# Designing against the tip of GntX: what a small binder needs

Third from the end of this target's chain sits an arginine whose long, positively charged side chain can meet both an acid and an aromatic ring. Beside it are two tyrosines, and around them lie a strand edge open to pairing, an exposed lysine and a greasy patch. Together they pose the question for this site: which side chains suit which part?

The target is the DNA utilization protein GntX from Bacteria, and the binder is a 66-residue minibinder. Every structure and binding outcome here comes from a computer model's prediction, not from a laboratory measurement.

Target sequence: MCPVCGRWLGRRIPCAACNEAEMGFSRGIYGFYYEGGLRDAVHAFKFQGRKDVGRRLARLAVDKVRPLRGAFDLIVPVPVSDRRLRERGFNQSYIISEEISAVTGGTIDHRALVKRGGTRDQFALSRRERRSNVRGAFRVRDRSSVEGKRILLVDDLFTTGYTASEAARTLKASGCAGITFFALARTP

Starting binder sequence: DAFEDLVSYFVRDDVSVLLFEKPVGGETEYIIELFENDEEIRRKIIEILKRNGAKRYKISLSPYLQ

This is the structural model for those sequences.
Amino acid sequence: MCPVCGRWLGRRIPCAACNEAEMGFSRGIYGFYYEGGLRDAVHAFKFQGRKDVGRRLARLAVDKVRPLRGAFDLIVPVPVSDRRLRERGFNQSYIISEEISAVTGGTIDHRALVKRGGTRDQFALSRRERRSNVRGAFRVRDRSSVEGKRILLVDDLFTTGYTASEAARTLKASGCAGITFFALARTP
Amino acid sequence: DAFEDLVSYFVRDDVSVLLFEKPVGGETEYIIELFENDEEIRRKIIEILKRNGAKRYKISLSPYLQ
Repeated sequence: MCPVCGRWLGRRIPCAACNEAEMGFSRGIYGFYYEGGLRDAVHAFKFQGRKDVGRRLARLAVDKVRPLRGAFDLIVPVPVSDRRLRERGFNQSYIISEEISAVTGGTIDHRALVKRGGTRDQFALSRRERRSNVRGAFRVRDRSSVEGKRILLVDDLFTTGYTASEAARTLKASGCAGITFFALARTP
Repeated sequence: DAFEDLVSYFVRDDVSVLLFEKPVGGETEYIIELFENDEEIRRKIIEILKRNGAKRYKISLSPYLQ
């Protein structure tokens, strides 16, 4: 049975509906596997301000999302904090979103999702507190802009998935029709 | 190719899944993590992979709720 909702599945595993509720998105698609020389390129994009490297990596990856053409209504980049934006000069997820838009024709709403300030240091928190600390990290600026929309949620790197899941759950709570997640790279 | 055909299938049939590929010794390994263990979905994925000549793949359940 599903350990979350109690639905009988013939064994004790989560059902698709409960997995989707926890993840916040129904599909995850990743351009690259984050290792080796790719790790250096992603690092240059993420931390050294190399937009040119990021656009090149995104162009190599976005052929993989061409089949999503017509399957979403809105591209939403995961926002960065104001501090991170000052330090790096750009939002990596927005750069990737521009390359996806060029291939799929999708409209970008880079203001749909807003990152709240003041997330507590997770190293000092218990397991329950870490989950609670991630909750509320984002808000939707205007519910009407996402309500009923099929959303392509975009980030640069997928690690544990907590940030992506919180962003996706926030959008879902505002009444979007569904979420597909894309990241440039996934870690091991 | 296999990746594009898999994405097309997942979108068309509204399959809940994580999909990525990984280079292994000059070949591509396709990694598919399902949100639910469904035999019809597994069979279709394998059909698509074999039709495209994919030699390496892993199909498993997503670790997020396991």

In the starting model, the binder's first strand (residues 17 to 22) pairs with the target's strand around Gly28 and Tyr30. Binder Phe20 rests on target Tyr30, Tyr33 and Arg186, while binder Glu33 forms a salt bridge with that same Arg186. Helix residues Phe3, Glu4 and Val7 cover target Ile29, Lys64, Pro67 and Leu68. On the other side, binder Phe35, Tyr64 and Leu65 sit around target Asn19 and Met23. Each candidate below changes the working design, meaning the best so far.

## 1. Val7Glu + Glu21Leu

Is the Val7Glu + Glu21Leu variant worse at binding than the working design?

Prediction: Yes, far worse, so the working design stays as it was. Val7 lies on the helix against target Ile29, Pro67 and Leu68, and Glu21 pairs with target Lys64. The model finds no placement it trusts for the candidate. A likely reason is that the pair puts a charge on a greasy patch and removes one facing a lysine, though the two effects cannot be separated.

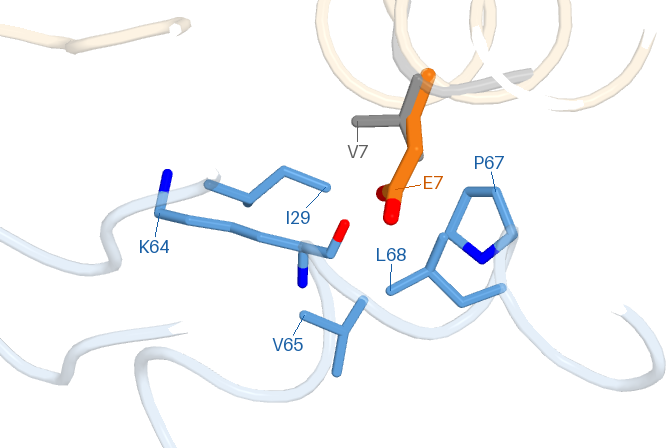
Val7Glu laid onto the earlier pose, with the old side chain in gray, the new one in orange and target Ile29, Lys64, Val65, Pro67 and Leu68 in blue. The close-ups each come from a single predicted structure, whose polar contacts are dashed; some don't hold up in repeat predictions, and the text doesn't count them.

## 2. Val15Thr + Phe20Leu

Is Val15Thr + Phe20Leu likely to make the binder stickier toward the target?

Prediction: No, likely much less sticky, and neither change is kept. Val15, in a loop, only grazes target Ser26 and Arg27. Phe20 has more to lose, since it lies against target Tyr30, Tyr33 and Arg186. Leucine is greasy but has no ring to offer those neighbors, which may be why the predicted pose is no longer reliable. Val15Thr could also contribute.

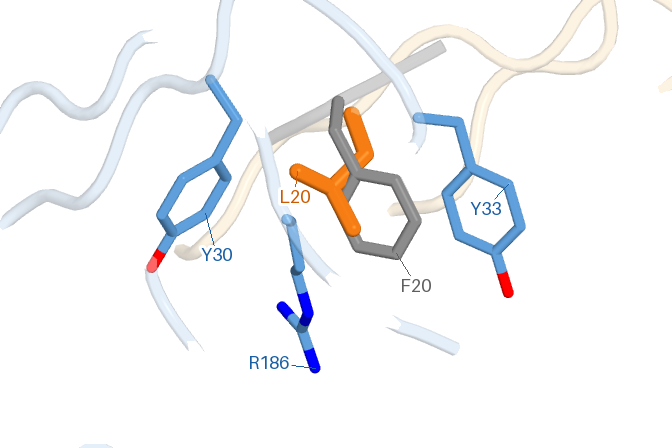
Phe20Leu laid onto the earlier pose, with target Tyr30, Tyr33 and Arg186.

## 3. Phe3Met + Phe20Ile

Does Phe3Met + Phe20Ile undermine what the working design already does well against the target?

Prediction: Yes, it undermines it badly, and the working design is unchanged. Phe3 covers target Ile29 and Lys64 from the helix; Phe20 sits at the tyrosines and Arg186. Both changes swap an aromatic ring for a flexible or branched greasy chain, and the model cannot settle on a pose. Loss of aromatic contact is a plausible cause, but the pair does not show which ring matters more.

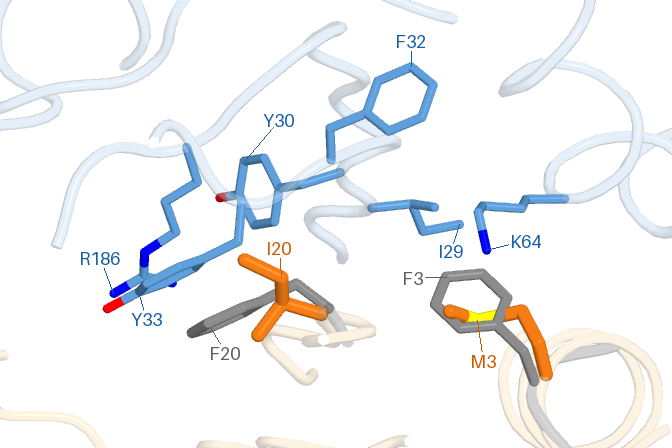
Phe3Met and Phe20Ile laid onto the earlier pose, with target Ile29, Tyr30, Phe32, Tyr33, Lys64 and Arg186.

## 4. Tyr64Met + Leu65Phe

Is the Tyr64Met + Leu65Phe variant worse at binding than the working design?

Prediction: No, it's better, and both changes carry forward. Tyr64 touches target Met23, Phe158, Thr160 and Gly161; Met64 keeps only Met23 and Phe158. Leu65 touches Pro14, Asn19 and Glu22, whereas Phe65 meets Asn19 and Met23. Elsewhere, binder Ser16 gains a hydrogen bond to target Glu20, but binder Glu4 now sits near the like-charged Asp63. These mixed contacts do not clearly explain the gain.

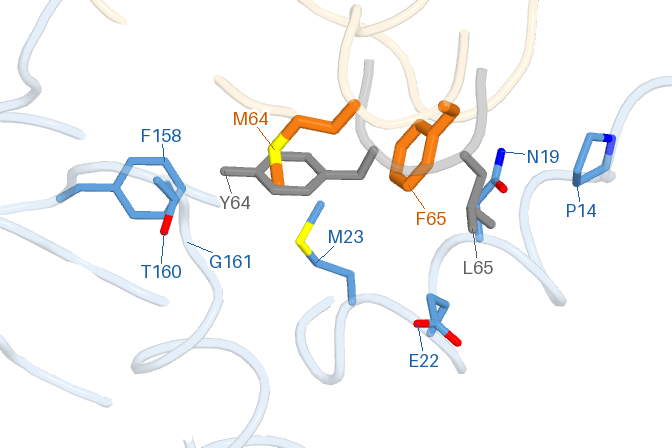
Tyr64Met and Leu65Phe, with target Pro14, Asn19, Glu22, Met23, Phe158, Thr160 and Gly161.

## 5. Phe3Pro + Val17Ala

Is Phe3Pro + Val17Ala likely to make the binder stickier toward the target?

Prediction: No, likely much less sticky, so both changes are dropped. Phe3 had covered target Ile29 and Lys64, and Val17 had paired backbone to backbone with Ser26 and Gly28. In the candidate the binder adopts a different pose, and neither new residue holds a lasting contact. Proline and alanine both offer less greasy surface than the residues they replace, which may weaken the original placement.

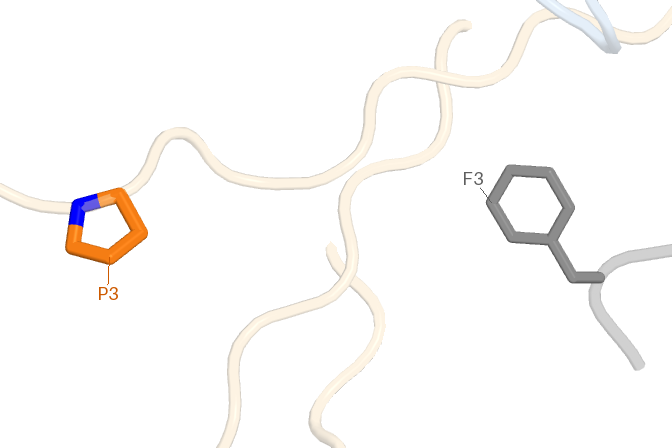
Phe3Pro with the old binder laid onto the new pose, where no target residue is close enough to be drawn.

## 6. Glu33Asp

Does Glu33Asp undermine what the working design already does well against the target?

Prediction: Yes, it undermines it, and Glu33 stays. This single change tests length while keeping the charge. Glu33, on the binder's second strand, forms a salt bridge with target Arg186; Asp33 makes no steady contact. The likely reason is that aspartate is one carbon shorter and falls short of the arginine. Binder Phe65 picks up contact with target Glu22, but this does not make up the predicted loss.

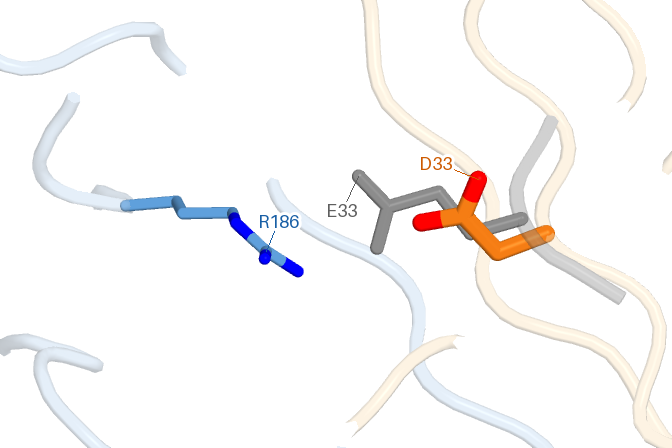
Glu33Asp, with target Arg186.

## 7. Val15Glu + Phe20Ser

Is the Val15Glu + Phe20Ser variant worse at binding than the working design?

Prediction: Yes, far worse, and the working design stands. On paper, an acid at position 15 could attract nearby target Arg27. Phe20Ser, however, replaces a large ring with a small polar group beside target Tyr30, Tyr33 and Arg186. No dependable pose emerges. The lost ring may outweigh any attraction to Arg27, although the pair does not isolate either effect.

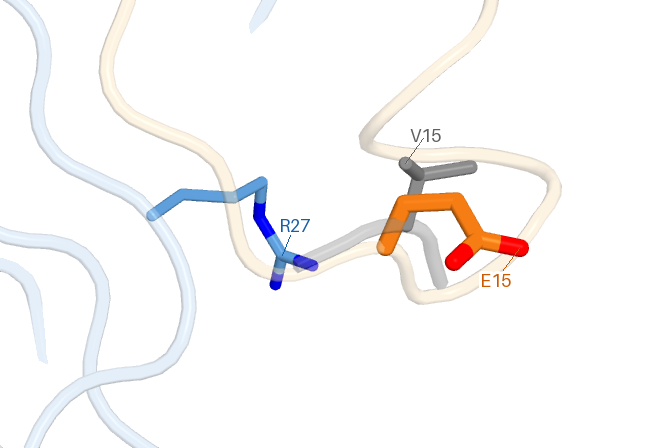
Val15Glu laid onto the earlier pose, with target Arg27.

## 8. Leu18His + Phe65Leu

Is Leu18His + Phe65Leu likely to make the binder stickier toward the target?

Prediction: Yes, likely stickier, and both changes join the working design. Leu18, on the first strand, makes only glancing contacts, while His18 rests on target Phe25 and Tyr30 and hydrogen-bonds to Tyr30. Leu65 now reaches target Glu22, Met23, Gly161 and Tyr162, and its backbone hydrogen-bonds to Glu22. Histidine, both aromatic and polar, plausibly suits a tyrosine, but the credit is shared. Met64 gives up its contacts with Met23 and Phe158.

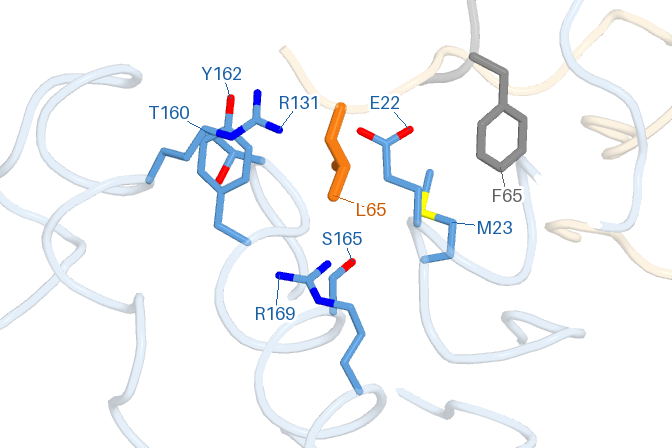
Phe65Leu with the old binder laid onto the new pose, with target Glu22, Met23, Arg131, Thr160, Tyr162, Ser165 and Arg169.

## 9. Val17Trp + Phe20Met

Does Val17Trp + Phe20Met undermine what the working design already does well against the target?

Prediction: Yes, it undermines it severely, and neither change is kept. Val17 pairs through its backbone with target Ser26 and Gly28, and Phe20 again covers Tyr30, Tyr33 and Arg186. The candidate has no trustworthy pose. Tryptophan's bulk may disturb the strand pairing, and methionine gives up Phe20's ring; either or both could be responsible.

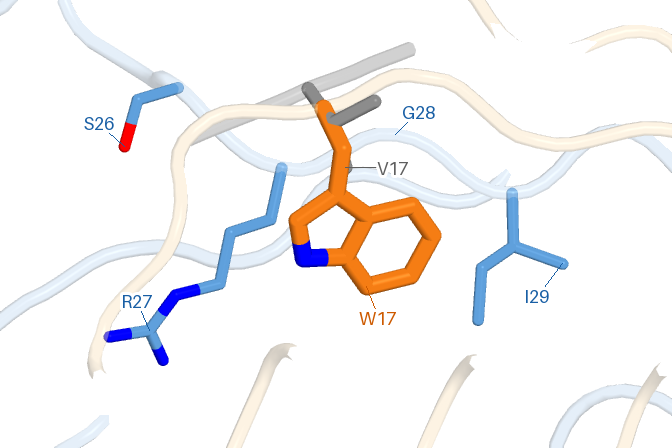
Val17Trp, with target Ser26, Arg27, Gly28 and Ile29.

## 10. Leu65Arg

Is the Leu65Arg variant worse at binding than the working design?

Prediction: Yes, far worse, so Leu65 remains. Here the change stands alone. Leu65 touches target Glu22, Met23, Gly161 and Tyr162, with a backbone hydrogen bond to Glu22. Arg65 keeps none of these and rests on Pro14 instead. An arginine might be expected to seek out Glu22, but its long, charged chain probably suits the greasy surroundings poorly.

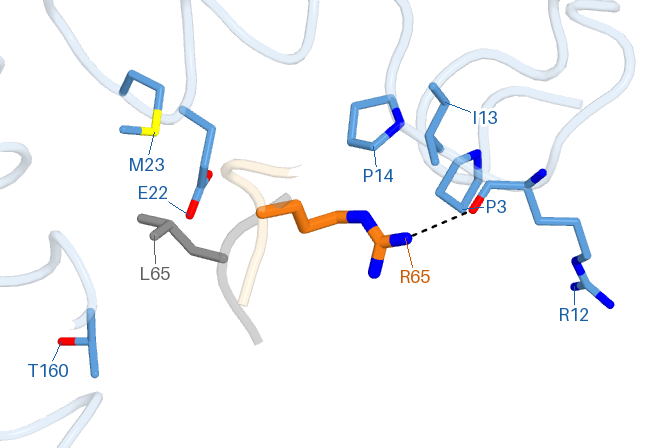
Leu65Arg, with target Pro3, Arg12, Ile13, Pro14, Glu22, Met23 and Thr160.

## 11. Asn37Gln + Leu65Ala

Is Asn37Gln + Leu65Ala likely to make the binder stickier toward the target?

Prediction: No, likely much less sticky, and the working design is kept. Asn37 merely brushes target Arg11 and Ile13, and Gln37 loses even that. Leu65 has fuller contacts with Glu22, Met23, Gly161 and Tyr162; Ala65 only skims Ala17, Cys18 and Asn19 as the pose shifts. Alanine is probably too small to fill leucine's place, though Asn37Gln may add to the loss.

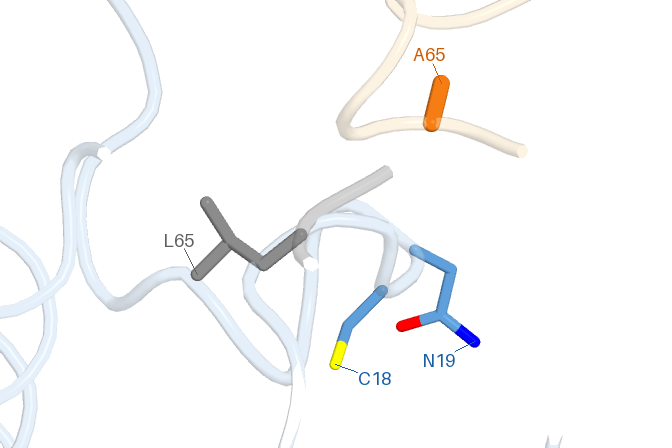
Leu65Ala with the old binder laid onto the new pose, with target Cys18 and Asn19.

## 12. Leu61Phe

Does Leu61Phe undermine what the working design already does well against the target?

Prediction: Yes, it undermines it heavily, and Leu61 stays. This single change is on the binder's third strand, where Leu61 touches target Ile13. Phe61 loses that contact, and binder Phe35 loses its contacts with target Glu20 and Ser26. The larger ring may not fit this spot.

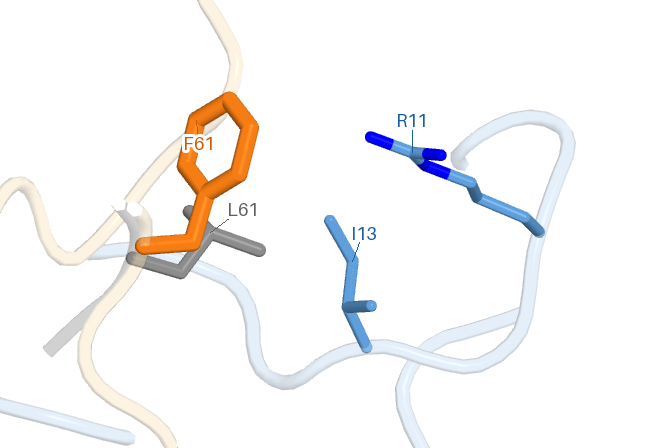
Leu61Phe, with target Arg11 and Ile13.

## 13. Phe20Ala + Phe35Glu

Is the Phe20Ala + Phe35Glu variant worse at binding than the working design?

Prediction: Yes, far worse, and both phenylalanines remain. Phe35 lies against target Asn19, Glu20, Met23 and Ser26, while Phe20 covers the tyrosines and Arg186. With both rings gone, the model offers no pose worth trusting. Glu35 would also bring a negative charge toward Glu20, a likely penalty, but its share cannot be separated from that of Phe20Ala.

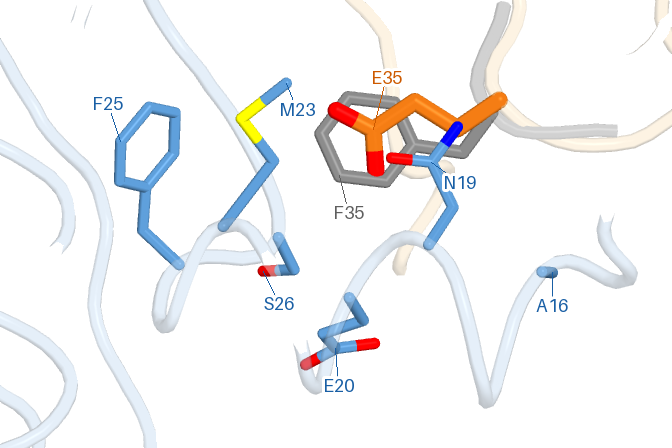
Phe35Glu laid onto the earlier pose, with target Ala16, Asn19, Glu20, Met23, Phe25 and Ser26.

## 14. Phe3Met + Gln66Asn

Is Phe3Met + Gln66Asn likely to make the binder stickier toward the target?

Prediction: No, likely less sticky, so neither change carries forward. Met3 still touches target Lys64 but loses Ile29, and binder Leu19 loses Ile29 too. At position 66, the backbone hydrogen bond moves from target Arg131 to Tyr162. Reduced cover over Ile29 may explain the drop, although Gln66Asn cannot be ruled out.

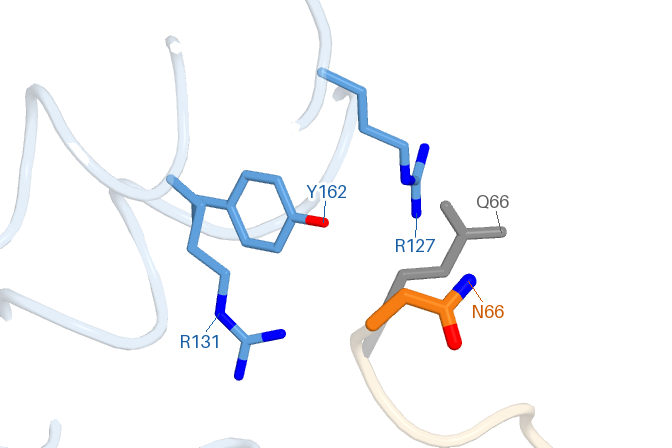
Gln66Asn, with target Arg127, Arg131 and Tyr162.

## 15. Val11Glu + Leu19Tyr

Does Val11Glu + Leu19Tyr undermine what the working design already does well against the target?

Prediction: Yes, it undermines it badly, and the working design holds. Val11, on the helix, lightly touches target Arg27, Leu68 and Ala71. Leu19 touches Ile29 and pairs through its backbone with Gly28 and Tyr30. No reliable pose survives. Tyrosine's extra bulk could disturb the paired strand, but the new charge at position 11 is an equally open explanation.

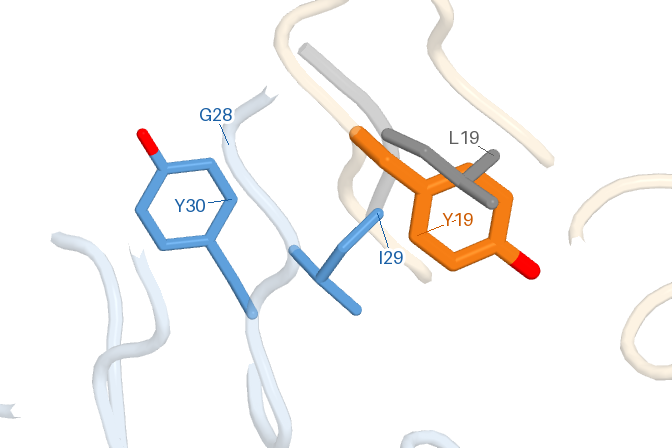
Leu19Tyr laid onto the earlier pose, with target Gly28, Ile29 and Tyr30.

## 16. Met64Ser

Is the Met64Ser variant worse at binding than the working design?

Prediction: No, it's better, and Ser64 enters the working design. Met64 touches target Pro14, Asn19 and Glu22, whereas Ser64 scarcely reaches Glu22. Binder Leu61 also loses Ile13. The change stands alone, so the predicted gain belongs to it, but the contacts do not explain it: fewer are made, not more.

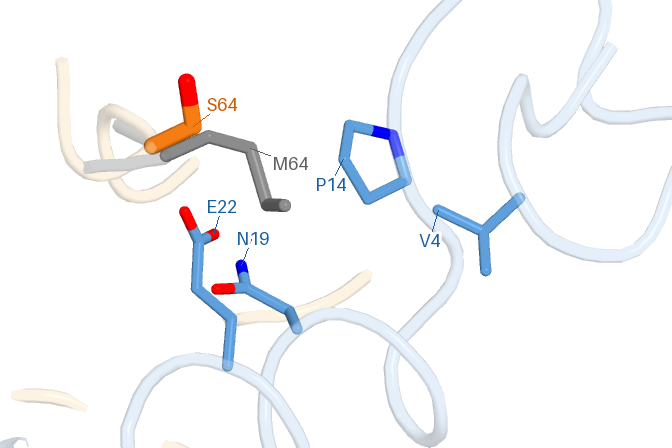
Met64Ser, with target Val4, Pro14, Asn19 and Glu22.

## The best design

The last candidate is the best overall, and it is predicted to bind far better than the starting binder. Position 65 has gone from leucine to phenylalanine and back, so only two changes remain: Leu18His and Tyr64Ser.

Final binder sequence: DAFEDLVSYFVRDDVSVHLFEKPVGGETEYIIELFENDEEIRRKIIEILKRNGAKRYKISLSPSLQ

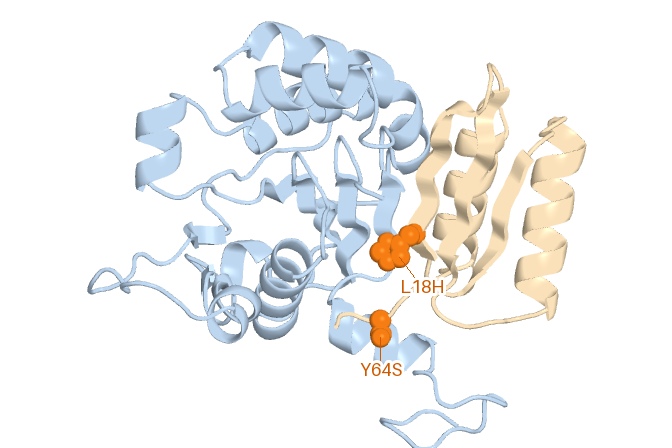
The whole final complex, with the target in pale blue, the binder in pale orange and the side chains that differ from the start as orange spheres.

## What this target wants from a binder

The predictions favor a paired strand at the center, with binder residues 17 to 19 along target Ser26, Gly28 and Tyr30. Valine at 17 and leucine at 19 are the safe choices; their replacements all fared far worse, though always alongside another change. Histidine at 18 looks favorable beside Tyr30, again with shared credit.

Position 20 calls for phenylalanine against target Tyr30, Tyr33 and Arg186. Leucine, isoleucine, serine, methionine and alanine all appear in candidates predicted far worse, but never alone. Position 33 wants glutamate for Arg186, and here the evidence is cleaner, because the shorter aspartate was tested by itself.

On the helix, the predictions favor phenylalanine at 3 and a greasy residue at 7, over Ile29, Pro67 and Leu68. Glutamate at 21 suits Lys64, though its loss was tested only together with Val7Glu.

Around target Met23, keep phenylalanine at 35 and leucine at 65. Phenylalanine at 65 was tolerated in an improved pair, but arginine alone was far worse, and alanine was too in a pair. Leucine also beats phenylalanine at 61. Position 64 is the exception, where small, polar serine is preferred over methionine despite touching less. More contact is not always better, but charges on greasy patches and lost aromatic rings are best avoided.